Engineer: The site mixes exposed hydrophobic side chains with charged ones and a loop offering bare backbone. How does a nanobody cover the greasy parts while satisfying the polar groups beside them? The target is a DUF2188 domain-containing protein from Alphaproteobacteria.

Target sequence: MPRFEIIYSDEPTSRALSSDSVVARNRIDAADKAMAGLKYAQLQNGAKCYRVIDGHGMVVTRGPKDAARVDT

Starting nanobody: QVQLQESGGGLVQAGGSLRLSCAASAALSDFETVGWYRQAPGKERAAAAAAVGDGYTFAADSVKGRFTISRDNAKNTVYLQMNSLKPEDTAVYYCAAQDRRDYDKIYWGQGTQVTVSS

Folding the sequences together gives this model.
């Protein structure tokens, strides 16, 4: 299964407060793992957001509230 | 559209250093990721190093500790400092930039040859 890097931050595009490396089937599975890890990161450093980076260094998803999907 | 121009490639002895430059036609803040990708003869193109967002850097295990990515926002330029070069680093190096608003849109440079002799 491919490896993904996860950046945790306090704003969607701000600098990383912490990061993690996970093995996941695809970007959707990686995003689920990022959501789970975000709870821990929030407790450790106040992170509110994640970005998932594939093995090519490209961001393949972000959350939990993607700027394009936030309406409230 | 966005244009990326690589420079700084060439021939270097093993153990040597080389600095690649990637000049973008748009502000670096327009991109989520700007990075360097390399393709050796007979191999798939693979990531070498990338700068993601504001301050996160990605590097392939084969180059960690030897390659450093940096940026000059005033010049819209990303650099790859390549130290302790090995013959296996020989490849065409491409600059790529990921659009910040559309992650599926990737801009590619034309490539610069790096050759490391023993």

Analyst: Every structure and binding effect here is inferred by computation, not observed. Numbering runs sequentially along each chain, without an antibody scheme.

Engineer: What does G55N do in the binder's CDR2, where glycine makes no steady contact?

Analyst: The modelled interaction gets stronger, and this becomes the parent. The asparagine lies against target R15 and A16 and hydrogen-bonds to the A16 backbone, probably adding an anchor on that loop.

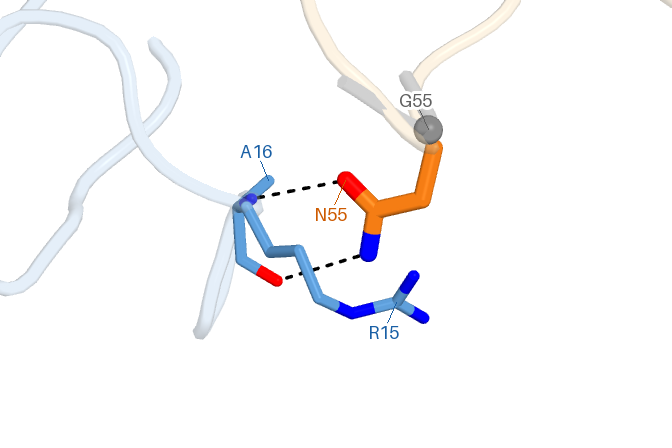
G55N beside target R15 and A16, with the old side chain gray, the new one orange and target residues blue. Throughout, dashed lines are the polar contacts of just the one model drawn; some don't hold up in repeat predictions, and the text doesn't count them.

Engineer: Next door, binder Y56 hydrogen-bonds to target E5 and rests on I7, S19 and I53. What about Y56D?

Analyst: It is a large predicted loss, with no reliable pose. Aspartate likely leaves the isoleucines uncovered and brings negative charge near target E5.

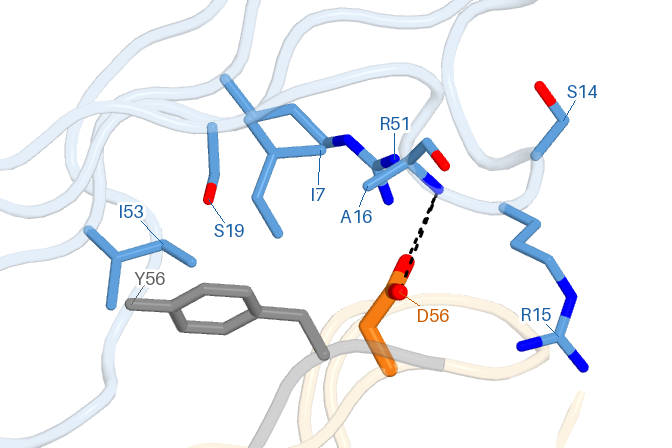
Y56D with target I7, S19 and I53.

Engineer: And N55D, replacing the asparagine against target R15 and A16?

Analyst: That is predicted to weaken binding. The backbone hydrogen bond and R15 contact survive, but packing on A16 goes. A neutral amide seems to suit this spot better, despite the nearby arginine.

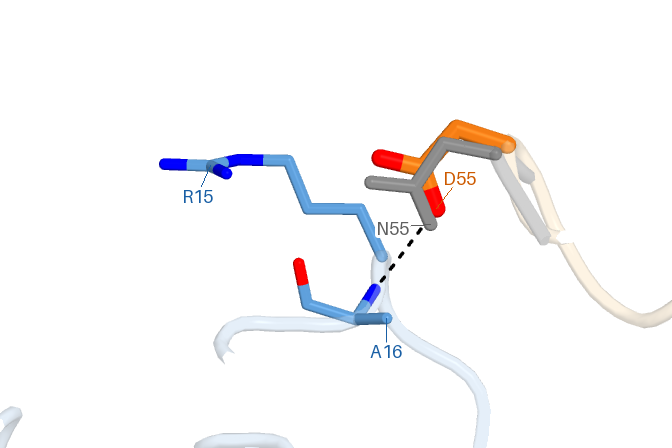
N55D with target R15 and A16.

Engineer: Suppose D54E comes with Y56F. Binder D54 touches target R15, and Y56 covers the isoleucine patch while bonding to E5.

Analyst: The pair is computed to be favorable and is carried forward. Glutamate still touches R15, while phenylalanine loses the hydrogen bond but contacts target E5, I7, S19 and I53. The ring may matter more than its hydroxyl, though either substitution could supply the gain.

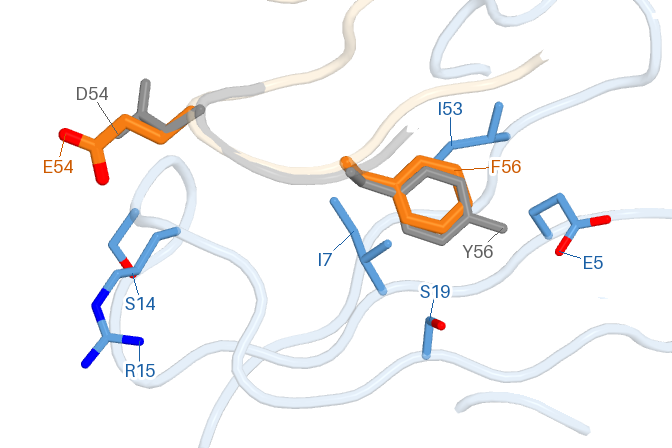
D54E and Y56F with target E5, I7, R15, S19 and I53.

Engineer: Binder V52 sits on target I53, and binder E54 on R15. How do V52W and E54F fare together?

Analyst: The modelled interaction gets much weaker, and no convincing complex emerges. Two bulky aromatics may crowd CDR2, but their effects cannot be separated.

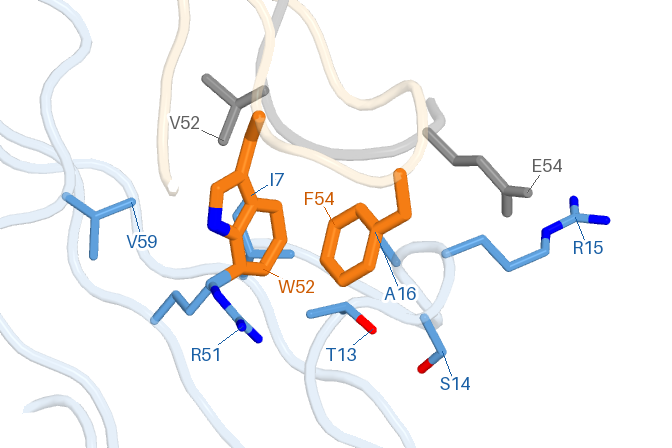
V52W and E54F with target I7, R15 and R51.

Engineer: In CDR3, binder R100 touches and hydrogen-bonds to target T13. What does R100Q do?

Analyst: Predicted binding is essentially unchanged, so the parent stays. Glutamine keeps the T13 contact without that bond, and its backbone bonds to target R62. The positive charge appears dispensable.

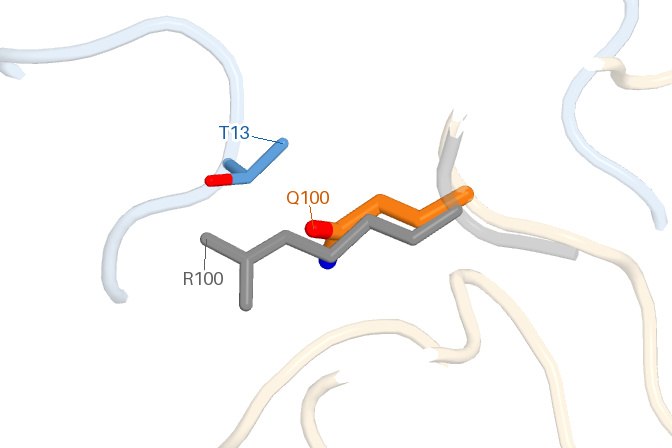
R100Q with target T13.

Engineer: What about F56Y with D102Y? Binder F56 covers the isoleucine patch, and D102 only grazes target R69.

Analyst: They give a predicted loss. Binder Y56 regains the bond to target E5 and binder V52 reaches I7, while Y102 finds no steady partner. These contacts do not explain the decline.

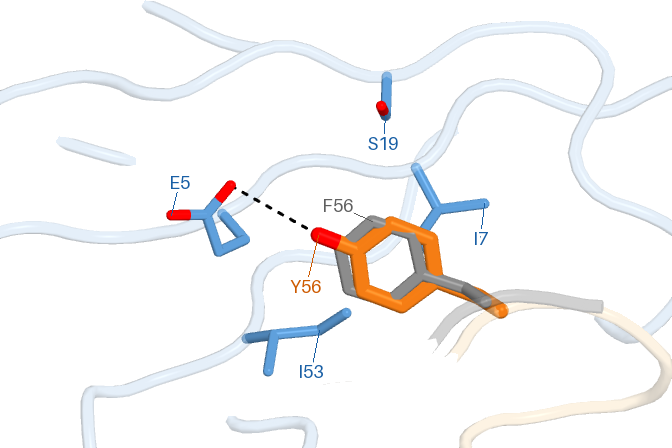
F56Y with target E5, I7, S19 and I53.

Engineer: Binder F58 lies on the target's G55, H56 and G57. What happens with F58M?

Analyst: It is predicted to strengthen binding and joins the parent. Methionine touches target E5 and G57, so a flexible chain may fit between strand and loop better than a rigid ring.

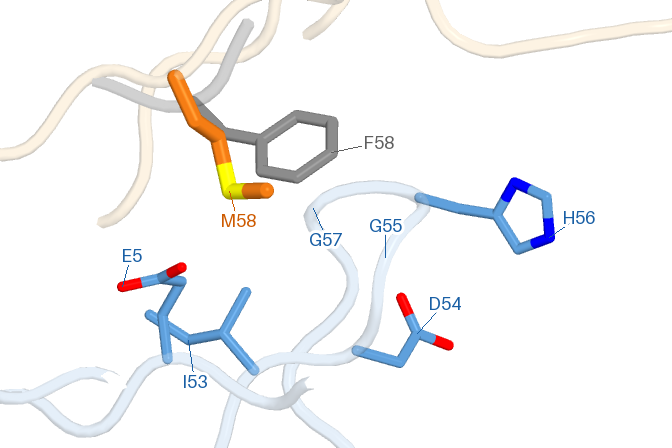
F58M with target E5, G55, H56 and G57.

Engineer: Take T33S with Q98G. Binder T33 and Q98 both touch target M58 and bond to the backbone, at G57 and V59 respectively. Q98 also touches the V59 residue itself.

Analyst: Together they are computed to be very unfavorable, leaving no dependable pose. Trimming both probably removes too much support around target M58.

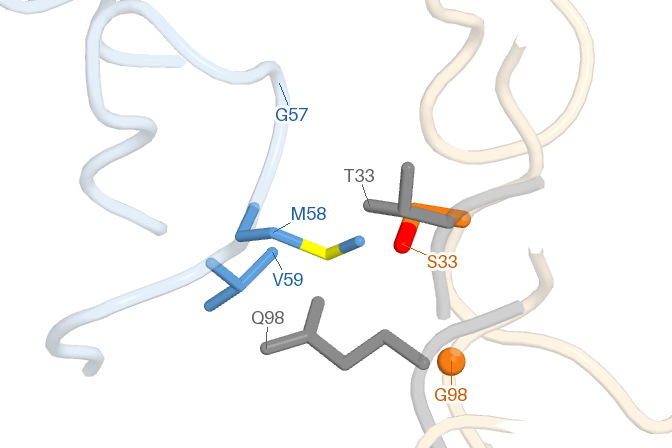
T33S and Q98G with target G57, M58 and V59.

Engineer: And D30R with R100L? Binder D30, in CDR1, has no steady contact, while R100 bonds to target T13.

Analyst: This is a predicted gain, and both are kept. Leucine rests on T13 without a hydrogen bond, and binder R30 still has no steady partner. Nonpolar packing or altered overall charge might help, but neither is isolated.

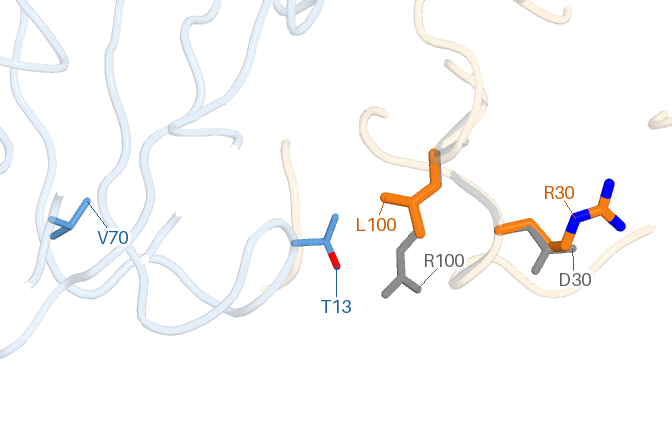
D30R and R100L with target T13 and V70.

Engineer: Binder L100 touches target T13, while Y103 lies on target V59 and R62 and bonds to R62. What if they swap, as L100Y and Y103L?

Analyst: The modelled interaction gets weaker. Packing partners remain, but the bond from position 103 disappears, as does a salt bridge the parent makes from binder E54 to target R15. New links to target R62, from the binder's Y100 backbone and E32, apparently fail to compensate.

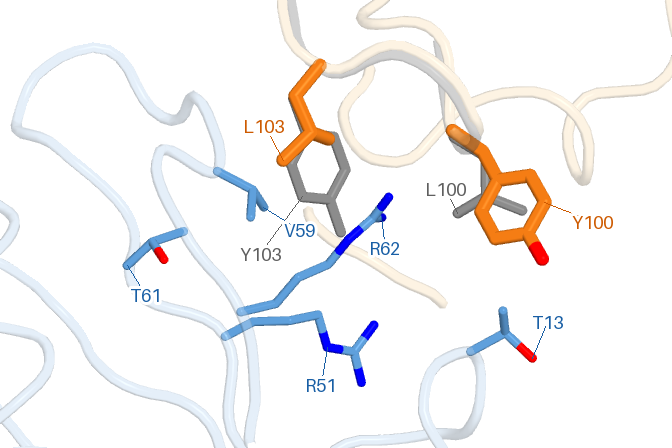
L100Y and Y103L with target T13, V59 and R62.

Engineer: Consider N55L with Q98Y. Binder N55 bonds to the target's A16 backbone, and Q98 to its V59 backbone.

Analyst: The predicted loss is large, and the nanobody docks differently. Leucine has no steady contact, while tyrosine meets target R27 and V60 and bonds to target D54. Losing both backbone anchors plausibly frees the pose.

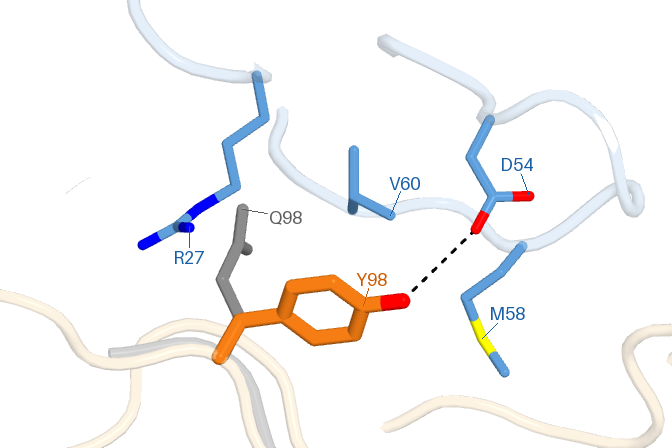
Q98Y with target R27, D54, M58 and V60, with the old binder laid onto the new pose.

Engineer: How about N55D with F56Y, at the binder residues facing target R15 and A16 and the isoleucine patch?

Analyst: They are predicted to weaken binding greatly. Tyrosine bonds to target E5 and binder M58 reaches I53, but aspartate loses packing on A16, and binder E54 no longer packs against R15. The hold on that loop seems to loosen.

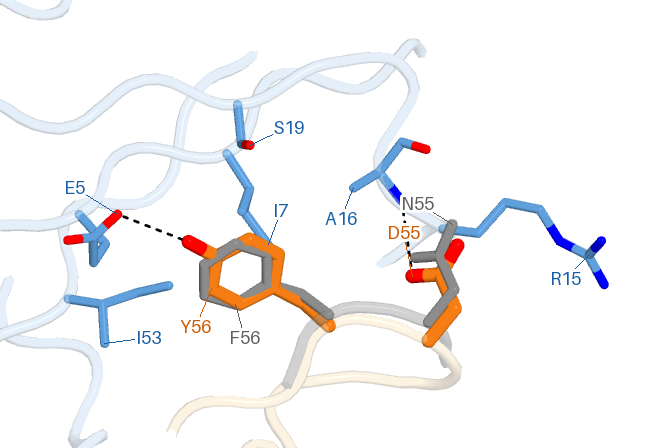
N55D and F56Y with target E5, I7, R15, A16, S19 and I53.

Engineer: What of F56H with Q98Y, replacing the ring on target I7 and I53 and the glutamine on target M58 and V59?

Analyst: The combination is computed to be highly unfavorable, with no trustworthy pose. Histidine may be too polar for the isoleucines, but the tyrosine could account for the result.

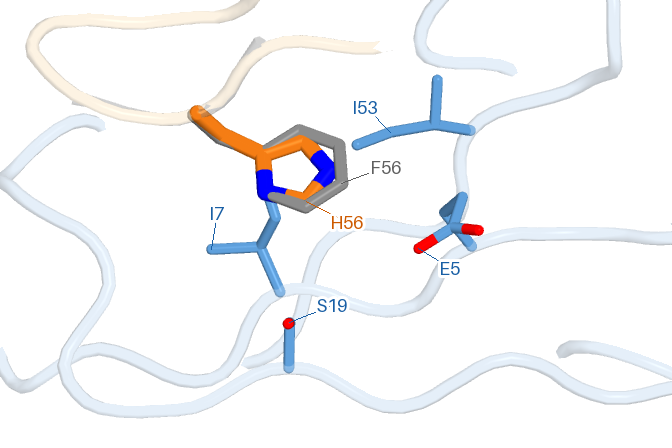
F56H with target E5, I7, S19 and I53.

Engineer: Then what does Q98Y do alone, given glutamine's hold on target M58 and V59?

Analyst: By itself it brings a large predicted loss. Tyrosine touches target M58 but loses V59 and its backbone bond. Binder T33 and Y37 lose packing on target M58, and binder A47 leaves H56, despite new contacts at target G57 and R62. The ring probably disrupts the fit around this loop, which could explain both pairs containing it.

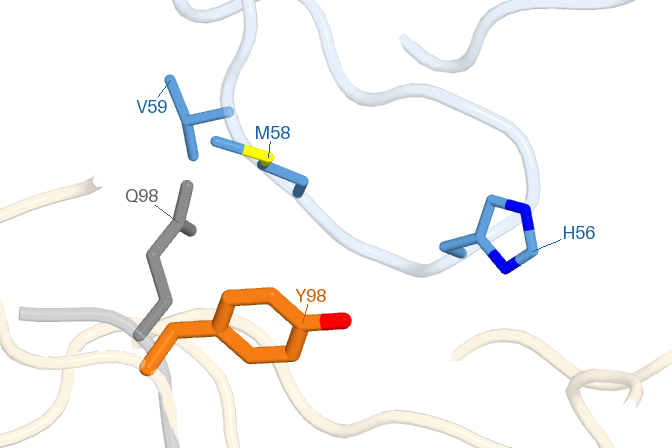
Q98Y with target H56, M58 and V59.

Engineer: And N55I with L100V, where binder N55 holds target R15 and A16, and L100 touches T13?

Analyst: The modelled interaction gets far weaker. Valine keeps T13 and adds a backbone bond to target R62, but isoleucine makes no steady contact. As with leucine at 55, the missing polar anchor is a likely cause, though valine may contribute.

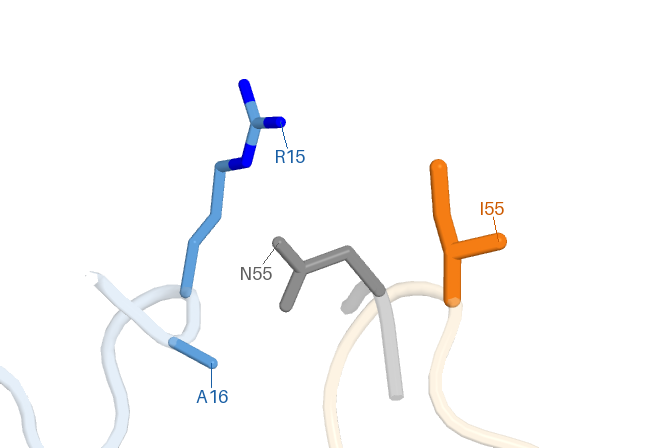
N55I with target R15 and A16.

Engineer: Binder E54 touches target R15 and forms a salt bridge with it. What does E54V do?

Analyst: The prediction stays about level, and the parent is retained. Valine still touches R15, and binder V52 gains contact with target G57. The salt bridge appears replaceable.

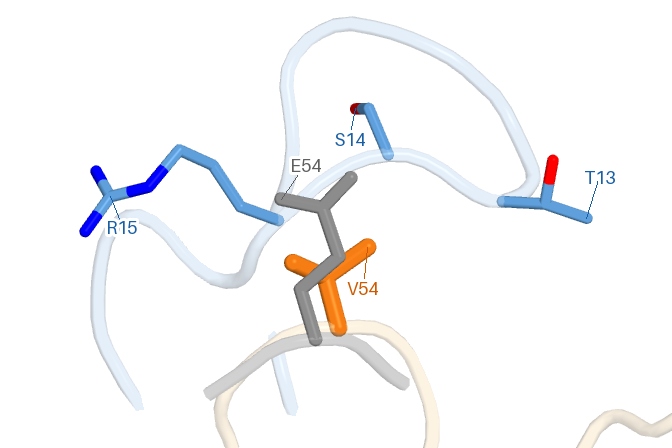
E54V with target T13, S14 and R15.

Engineer: Which design comes out best, and what does this target want?

Analyst: The best carries D30R, D54E, G55N, Y56F, F58M and R100L. It is predicted to bind much more strongly than the start, with a confidently modelled interface.

Final nanobody: QVQLQESGGGLVQAGGSLRLSCAASAALSRFETVGWYRQAPGKERAAAAAAVGENFTMAADSVKGRFTISRDNAKNTVYLQMNSLKPEDTAVYYCAAQDLRDYDKIYWGQGTQVTVSS

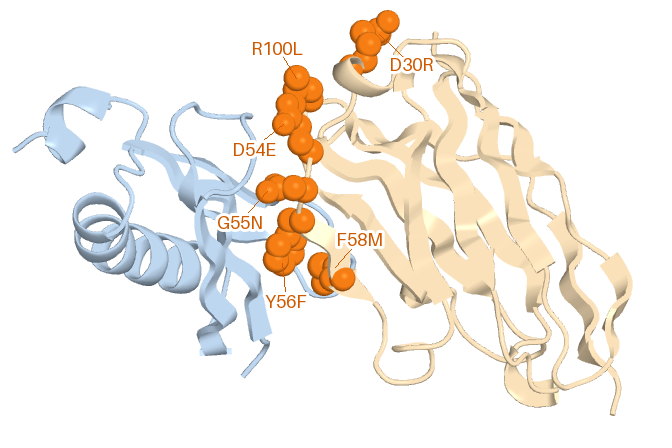
The whole final complex, with the target pale blue, the binder pale orange and side chains that differ from the start as orange spheres.

Analyst: The predictions favor a binder that grips the target's loop from H56 to V59. Binder Q98, T33 and Y37 bond to its backbone and, with I106, surround target M58. Binder E32 pairs with target R51, and Y103 bonds to R62, though neither is tested alone.

In CDR2, they favor a hydrophobic ring at 56 over target I7 and I53, a neutral amide at 55 for the A16 backbone, and flexible methionine at 58. Binder positions 54 and 100 are more tolerant, and neither seems to need a charge.

They disfavor aspartate at binder 55 or 56 and tyrosine at 98. On evidence from pairs only, they also argue against aliphatic residues at 55, bulky aromatics at 52 and 54 together, and trimming both 33 and 98.